# Substitutions in an antibody Fv directed at 8-oxo-dGTP diphosphatase

The target, a gammaproteobacterial 8-oxo-dGTP diphosphatase: MKTIHAVAGILMRNSRLLVAERPKGKPYSGFWEFPGGKIEQNESGESALKRELQEELGIEVMAASHLFDHTYSYPDKIVHLEIWLVAEFSGEPKSLENQAIQWLTREEILSLPLLEGNWPVMDKLVSIF

The starting antibody Fv: VH: EVQLVESGPGLVKPSETLSLTCTVSRFSIDDDYWTWIRQPPGKGLEWIGGIFPGGMTYYSSWAKSRVTISVDTSKNQFSLKLSSVTAADTAVYYCARLLFGPGKKRGAFDLWGQGTLVTVSS VL: DIQMTQSPSSLSASVGDRVTITCQSIKSNPRVLLGWYQQKPGKAPKLLIYEASKLQSGVPSRFSGSGSGTDFTLTISSLQPEDFATYYCAGLYLPPYEVTFGQGTKVEIK

The two are predicted to dock like this:
């Protein structure tokens, strides 16, 4: 079973969080997640966050802070996820990788088909906000 | 206007496999949650399971050991196989779309097939 | 363990009566998207209410839904002859993306 180290960015605007839908025709299509991606070899979590959010959303992360880690076991892999608050960014998030993106309230997110590993993230975010 | 149509044999022998296909028209099955529901004669609705277009499946607890649901997006179809059937599996079988995602009527079975009766009998 | 308990199993009422049907989730602290459905004999179910309280387009405003968490209610404010049917709640649980139906409520007009 493969272990993956990844980051996810929490972007907040007007009491809404940014979430992304996994693209059609890809594994887990129709599920939603926080934007992010794999940490590459010899790459810090913060560096991975900045790179992934620039690639996926076209934004420049100006300030970010680590919130917590979470590990989830999927049928095919284990994901070690670093959750980062993106306190400041420049640019307007847009879909650069054929993913739908939405600014949603917490209640709207809790009513989505989230990737299963993101449910504990939502639980922990309640205790932080 | 018929948008979901169940097809397959209406009579299945005990211990054999019940096999149904739902053909979807006027809508793509490349998003949302596609499900099978059954209703034994004179009884209530019973959810069997569903599939997301990316292939992820979820089943009711009673169905997990006997049911396979699959999707063929190129044919705009999804299917049900229920193995080792008994008389208790006699029911009207429905396929249905469950809307799921932002800006949708979330968690709503908004489209249903007309249903097909499958009888398990020797 | 997901289960919806619907009550009553049947009721009789007169045209113009207020009718109330309830559904309860056995699982504590559930995340559930709750819908209400009407089924007439020989027909597929028809969506009435989604997300517990939102009225489906084309459904008369005498139908309303309320509730959250574990307890949900369908109300018909003034029963009409065409409302003779069986009513079901259905909950989509998040997670595990499984659905369960209540047992149904048969509404008969006196």
């Amino acid at each position: 079973m493969k272990t993956i180290h990844a980051v996810a960015g929490i972007l907040m605007r007007n009491s809404r969080l940014l979430v992304a839908e996994r693209p059609k025709g890809k594994p887990y299509s129709g599920f939603w997640e926080f934007p992010g991606g794999k940490i590459e070899q010899n790459e810090s979590g913060e560096s991975a966050l900045k790179r992934e959010l620039q690639e996926e959303l076209g934004i420049e992360v100006m300030a970010a802070s680590h919130l917590f880690d979470h590990t989830y076991s999927y049928p095919d892999k284990i994901v070690h996820l670093e959750i980062w608050l993106v306190a400041e960014f420049s640019g307007e998030p847009k879909s650069l990788e054929n993913q739908a993106i939405q600014w949603l309230t917490r209640e709207e997110i809790l009513s989505l088909p989230l990737l299963e590993g993101n449910w504990p993230v939502m639980d922990k975010l309640v205790s932080i906000f | 206007e018929v948008q979901l149509v169940e097809s397959g044999p209406g009579l299945v022998k005990p211990s054999e496999t019940l096999s149904l296909t739902c053909t979807v028209s006027r809508f793509s099955i490349d998003d949302d949650y596609w499900t099978w529901i059954r209703q034994p004669p004179g009884k209530g609705l019973e959810w069997i399971g569903g599939i997301f277009p990316g292939g992820m499946t979820y089943y009711s607890s009673w169905a997990k050991s006997r049911v396979t649901i699959s999707v063929d997006t190129s044919k705009n179809q999804f299917s049900l196989k229920l193995s080792s059937v008994t008389a208790a599996d006699t029911a009207v079988y429905y396929c249905a779309r469950l809307l799921f995602g932002p800006g949708k009527k979330r968690g709503a079975f908004d489209l249903w097939g007309q249903g097909t009766l499958v009888t398990v009998s020797s | 363990d997901i289960q919806m308990t619907q009550s009553p199993s049947s009721l009789s009422a007169s045209v113009g009566d207020r009718v109330t049907i309830t559904c309860q989730s056995i699982k504590s602290n559930p995340r559930v998207l709750l819908g209400w459905y009407q089924q007439k004999p020989g027909k597929a179910p028809k969506l009435l209410i989604y997300e517990a309280s939102k009225l489906q387009s084309g459904v008369p405003s005498r139908f309303s839904g309320s509730g959250s968490g574990t307890d949900f209610t369908l109300t018909i404010s003034s029963l009409q002859p065409e409302d003779f049917a069986t009513y079901y709640c259905a909950g989509l649980y998040l997670p595990p993306y499984e659905v369960t139906f209540g047992q149904g409520t048969k509404v008969e007009i006196k």

The site centres on a target loop running through Leu112, Pro113 and Leu114. It is flanked by helical residues, Glu108, Leu110 and Ser111 on one side and Glu116, Trp119 and Asp123 on the other, while Tyr28 and Phe31 add an aromatic patch. Residues are numbered sequentially along each chain, not by an antibody convention.

In the starting design, heavy-chain CDR-H2 covers the aromatic patch, CDR-H3 lies along target Leu112 and Pro113, and light-chain CDR-L1 and CDR-L3 gather around target Trp119. Every structure and binding outcome described here is computed, and none has been measured.

Round 1. Light-chain Y97F is expected to reduce affinity sharply. In CDR-L3, Tyr97 rests against target Phe31, Pro113 and Glu116, and forms hydrogen bonds with target Trp119 and the backbone of Leu114. Phenylalanine keeps the ring but lacks the hydroxyl, and the variant cannot be placed reliably on the target. Its contacts are therefore unknown, but the result suggests that the hydroxyl anchors the ring in a way that packing alone cannot. The starting design remains the current lead.

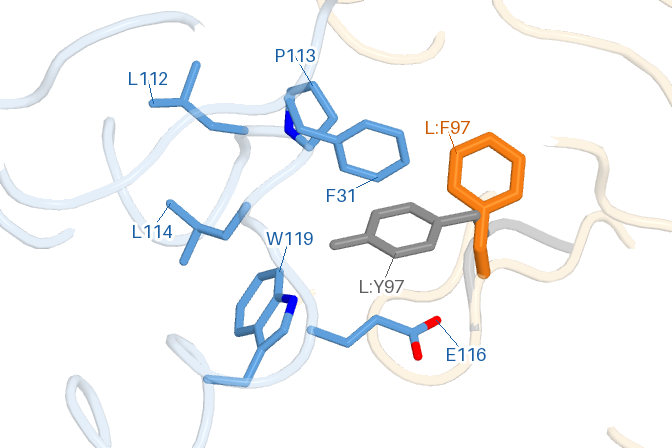
Light-chain Y97F is overlaid on the earlier pose, with the old side chain in gray, the new one in orange and target residues, including Phe31, Leu114 and Trp119, in blue. In every panel, a dashed line is a polar contact in that particular model; the discussion ignores those that don't recur across predictions.

Round 2. Heavy-chain D30S is predicted to bind better. Asp30, in CDR-H1, forms a salt bridge with target Lys24, whereas serine has no lasting partner. The pose shifts: heavy-chain Gly101 gains a backbone-to-backbone hydrogen bond with target Ser111, and heavy-chain Arg106 lies against target Leu110 and bonds to its backbone. In exchange, heavy-chain Pro102 leaves target Trp32 and Gln102, and light-chain Arg31 leaves target Leu110. An exposed salt bridge often contributes little, and the new seating of CDR-H3 may be worth more. D30S is carried forward.

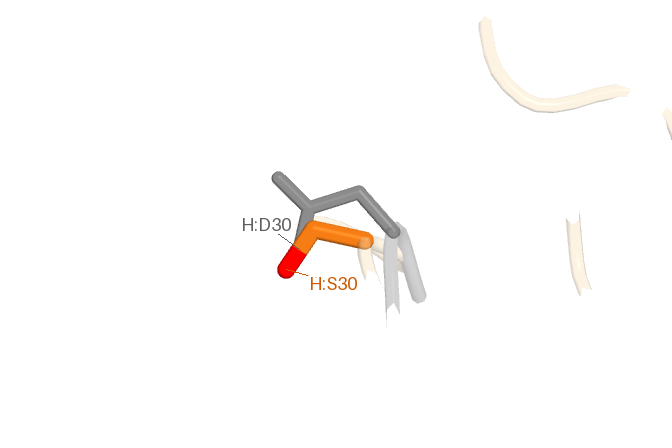
Heavy-chain D30S is shown with the old binder laid onto the new pose and no target residue near enough to draw.

Round 3. Heavy-chain F100P is predicted to be very harmful. In the current lead, this CDR-H3 phenylalanine covers target Leu112. Proline meets target Pro113 instead, and heavy-chain Arg106 loses both its packing and its hydrogen bond with target Leu110. Proline offers less nonpolar surface and constrains the backbone, so both lost coverage and a distorted loop could contribute. Phe100 stays.

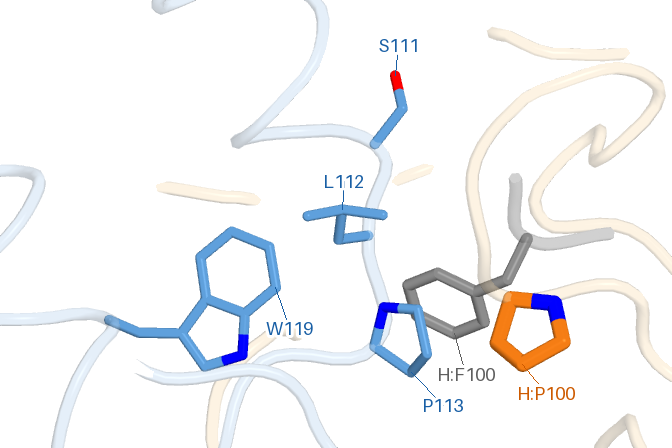
Heavy-chain F100P appears with target Ser111, Leu112, Pro113 and Trp119.

Round 4. With light-chain P95G/Y97W, the design is predicted to bind much worse. In CDR-L3, Pro95 sits against target Glu116 and Trp119, which glycine only grazes. Trp97 contacts target Leu112 and Pro113 but reproduces neither of the tyrosine's hydrogen bonds, and heavy-chain Tyr58 loses its bond to target Glu116. A looser loop and an oversized ring are both plausible causes, though their shares cannot be separated. Neither substitution is kept.

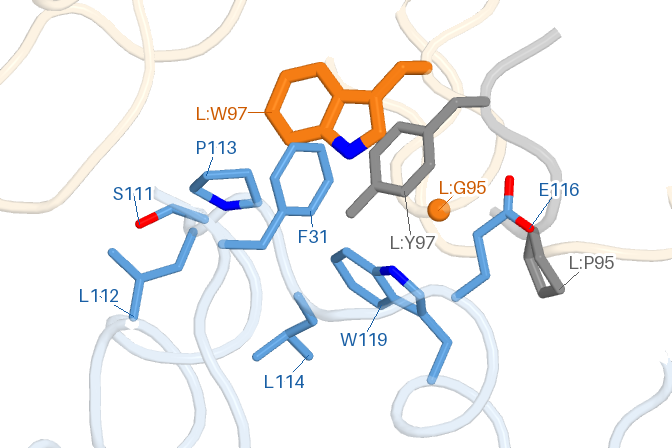
Light-chain P95G/Y97W is shown among target residues including Leu112, Pro113, Leu114, Glu116 and Trp119.

Round 5. Heavy-chain R106E is expected to reduce affinity. Arg106, in CDR-H3, lies along target Leu110 and Ser111 and donates a hydrogen bond to the Leu110 backbone. Glutamate, shorter and unable to donate that bond, keeps only the Ser111 contact. Heavy-chain Gly101 also loses its bond to Ser111, and light-chain Pro95 parts from target Glu116. Heavy-chain Asp31 gains a salt bridge to target Lys24, and heavy-chain Pro102 regains target Trp32 and Gln102, but these apparently do not compensate. Arginine is retained.

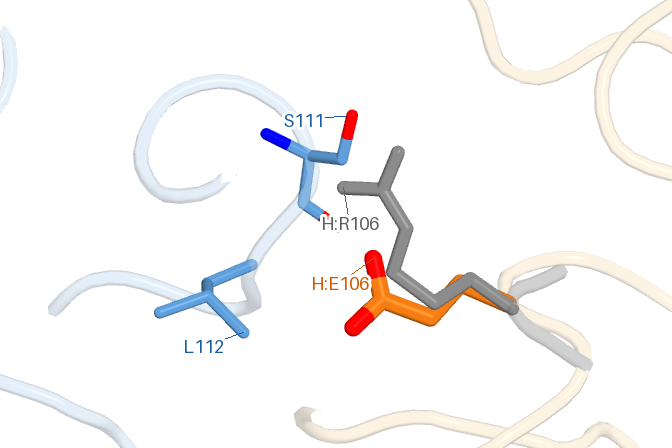
Heavy-chain R106E is drawn beside target Ser111 and Leu112, with the old binder laid onto the new pose.

Round 6. Light-chain L94V is predicted to be helpful. Leucine and valine both contact target Trp119 from this CDR-L3 position, and the only other change is the loss of the hydrogen bond from heavy-chain Arg106 to target Leu110. The contacts do not explain the gain, although a compact, branched side chain might meet the indole ring with less loss of freedom. L94V joins the current lead.

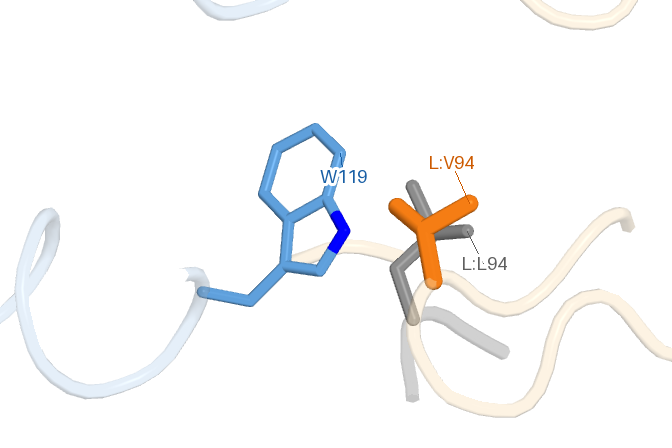
Light-chain L94V is shown next to target Trp119.

Round 7. Heavy-chain F100M is predicted to bind worse. Phenylalanine now spans target Leu112 and Pro113, while methionine reaches only Pro113. Both replacements tried here thus give up Leu112, which suggests that a broad, rigid ring suits this nonpolar stretch better than a smaller or more flexible group. The current lead is unchanged.

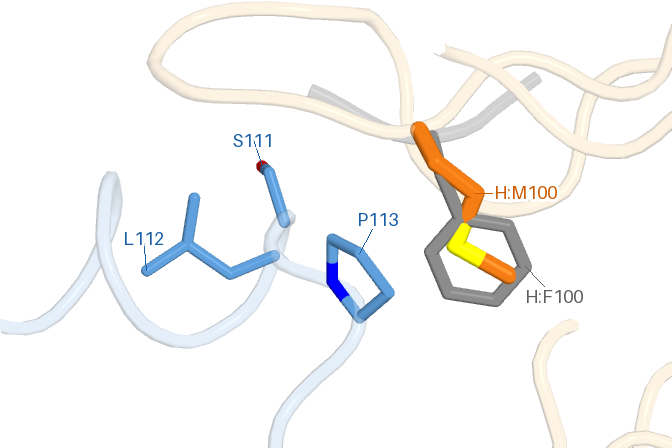
Heavy-chain F100M appears alongside target Ser111, Leu112 and Pro113.

Round 8. Heavy-chain G101T is expected to reduce affinity greatly. The backbone hydrogen bond between this CDR-H3 glycine and target Ser111 gives way to a glancing contact. Heavy-chain Phe52 and Arg106 lose their packing with target Pro113 and Leu110, respectively, and heavy-chain Tyr58 loses its bond to target Glu116, although Arg106 recovers its bond to the Leu110 backbone. Glycine probably permits a close approach of the two backbones that threonine obstructs. The substitution is dropped.

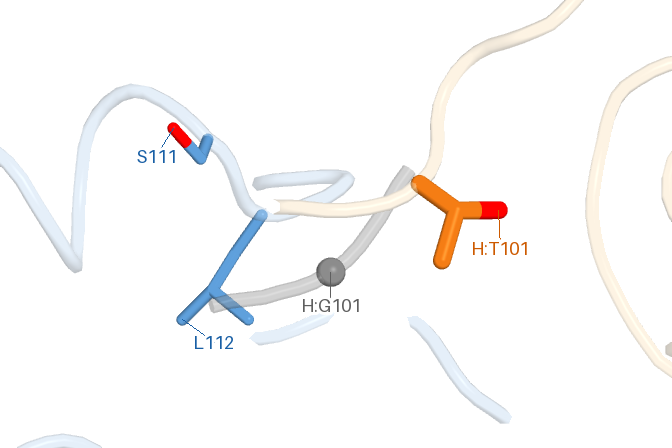
Heavy-chain G101T is drawn with target Ser111 and Leu112.

Round 9. Heavy-chain R106Y/light-chain R31N is predicted to be strongly harmful. Tyrosine makes no stable contact where arginine lay along target Leu110 and Ser111. In CDR-L1, Asn31 preserves the contact with target Trp119 but replaces the salt bridge to target Asp123 with a hydrogen bond. Heavy-chain Tyr58 again loses its bond to target Glu116. Round 5 makes the loss of Arg106 a reasonable suspect, but neither substitution is tested alone, and both are discarded.

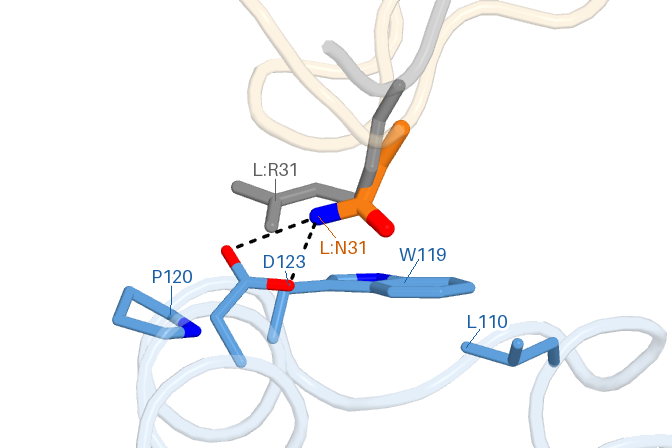
Light-chain R31N is shown with target Leu110, Trp119, Pro120 and Asp123.

Round 10. Heavy-chain P102I/light-chain R31S is expected to enhance affinity. In CDR-H3, isoleucine keeps proline's contacts with target Leu104 and Leu112 and extends to Glu108. Its backbone, which now has an amide hydrogen, bonds to target Ser111, and heavy-chain Gly101 gains a further bond to that residue. Light-chain Ser31 gives up arginine's contact with target Trp119 and only brushes Asp123. The CDR-H3 gains may outweigh the lost salt bridge, but the result belongs to the pair, and both are carried forward.

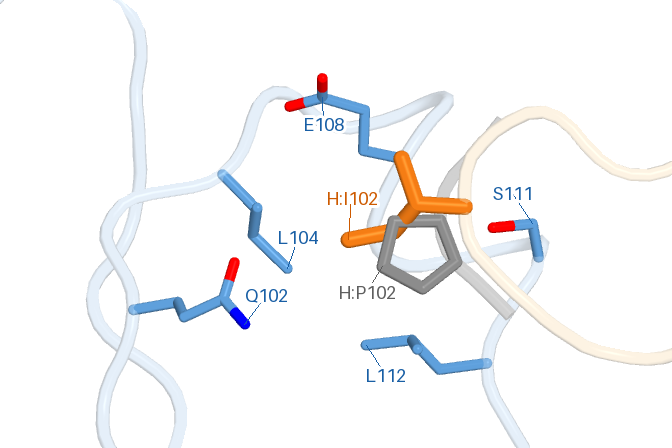
Heavy-chain P102I appears among target Gln102, Leu104, Glu108, Ser111 and Leu112.

Round 11. Light-chain V32K is predicted to be harmless, with binding about unchanged. Neither valine nor lysine engages the target consistently from this CDR-L1 position, which probably explains why the added charge matters so little. The current lead keeps valine.

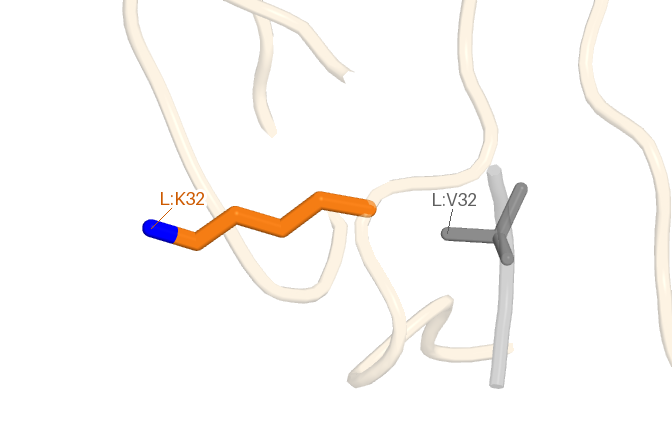
Light-chain V32K is shown with the old binder superposed on the new pose and no target residue within drawing distance.

Round 12. Heavy-chain R106Q/light-chain V32K is predicted to bind far worse. As modelled in the current lead, Arg106 contacts target Leu110 and Ser111 and once more bonds to the Leu110 backbone. Glutamine retains only Ser111, and light-chain Pro95 loses target Trp119. Light-chain Lys32 still has no regular partner and was neutral alone, so R106Q is the likely cause. All three replacements for Arg106 lose Leu110, suggesting that its long, flexible reach matters. Neither substitution is adopted.

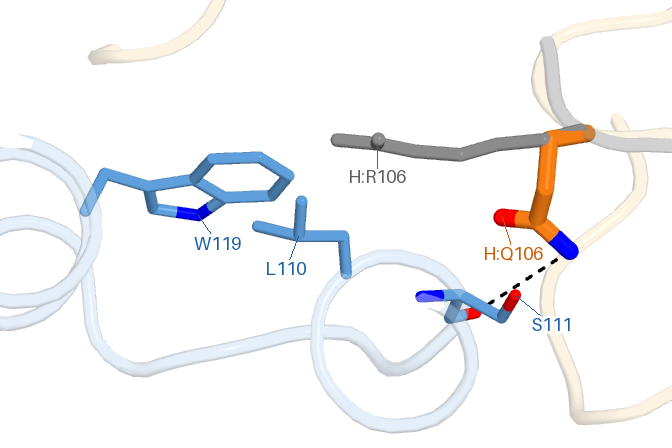
Heavy-chain R106Q is drawn beside target Leu110, Ser111 and Trp119.

Round 13. Heavy-chain G54N/light-chain V32K is expected to leave affinity about the same. In CDR-H2, Gly54 scarcely reaches target Ser29, whereas asparagine rests against it and forms a hydrogen bond with its backbone. Light-chain position 32 stays disengaged. The new bond may only repay the cost of stripping water from the polar groups. The pair is not retained.

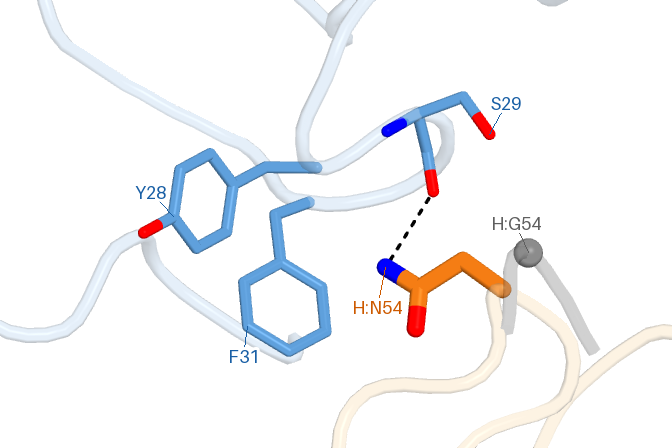
Heavy-chain G54N is shown with target Tyr28, Ser29 and Phe31.

Round 14. Heavy-chain G54N/light-chain L33P is predicted to bind better. Asn54 again turns a marginal contact into a hydrogen bond with the backbone of target Ser29. Neither leucine nor proline at light-chain position 33, in CDR-L1, holds a target contact. However, light-chain Ser31 now meets target Trp119 and bonds to Asp123, and light-chain Pro95 gains target Pro120, while heavy-chain Ile102 loses its bond to target Ser111. Given round 13, proline may help indirectly by shaping CDR-L1, though it is never tested alone. Both substitutions are kept.

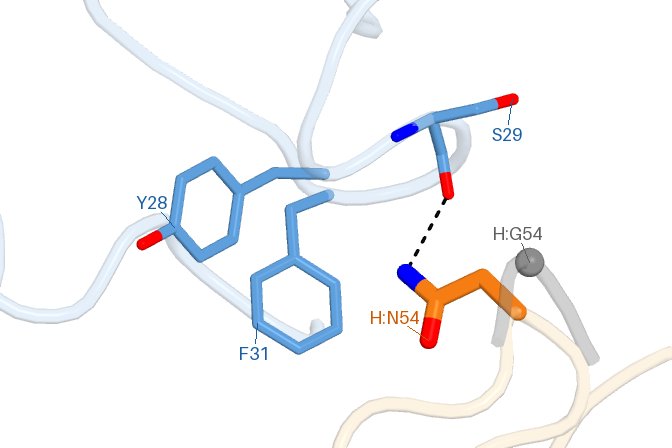
Heavy-chain G54N appears beside target Tyr28, Ser29 and Phe31.

The design from round 14 is the best overall and is predicted to bind far better than the start. It carries heavy-chain D30S/G54N/P102I and light-chain R31S/L33P/L94V.

Its sequence: VH: EVQLVESGPGLVKPSETLSLTCTVSRFSISDDYWTWIRQPPGKGLEWIGGIFPNGMTYYSSWAKSRVTISVDTSKNQFSLKLSSVTAADTAVYYCARLLFGIGKKRGAFDLWGQGTLVTVSS VL: DIQMTQSPSSLSASVGDRVTITCQSIKSNPSVPLGWYQQKPGKAPKLLIYEASKLQSGVPSRFSGSGSGTDFTLTISSLQPEDFATYYCAGLYVPPYEVTFGQGTKVEIK

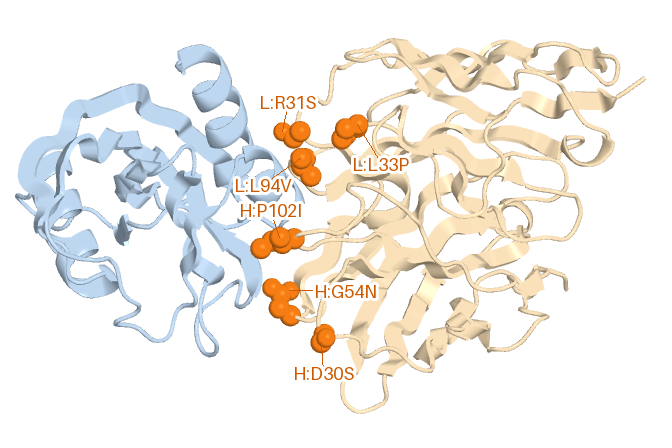
The whole final complex is shown with the target in pale blue, the binder in pale orange and the side chains that differ from the start as orange spheres.

The predictions favor a binder that covers the nonpolar surface around target Leu112 and Pro113 while forming hydrogen bonds to the adjoining backbone. In the heavy chain, this calls for an aromatic ring at position 100, glycine at 101 against target Ser111, and arginine at 106 reaching target Leu110. A nonpolar residue such as isoleucine at heavy-chain 102 fits target Leu104 and Leu112. Heavy-chain Phe52 and Met56 cover the aromatic patch and Tyr58 bonds to target Glu116, although none of these three is varied.

In the light chain, the predictions favor tyrosine at 97, with its hydroxyl available to target Leu114 and Trp119, and valine over leucine at 94, beside the well-packed Pro95. Small polar residues at light-chain 31 and heavy-chain 54 supply outlying hydrogen bonds, but these, like proline at light-chain 33, are supported only in combination. Neither starting salt bridge appears essential. The changes to avoid, on these predictions, are removing the light-chain Tyr97 hydroxyl, adding bulk at heavy-chain Gly101, and replacing heavy-chain Phe100 or Arg106 with residues that let go of target Leu112 or Leu110.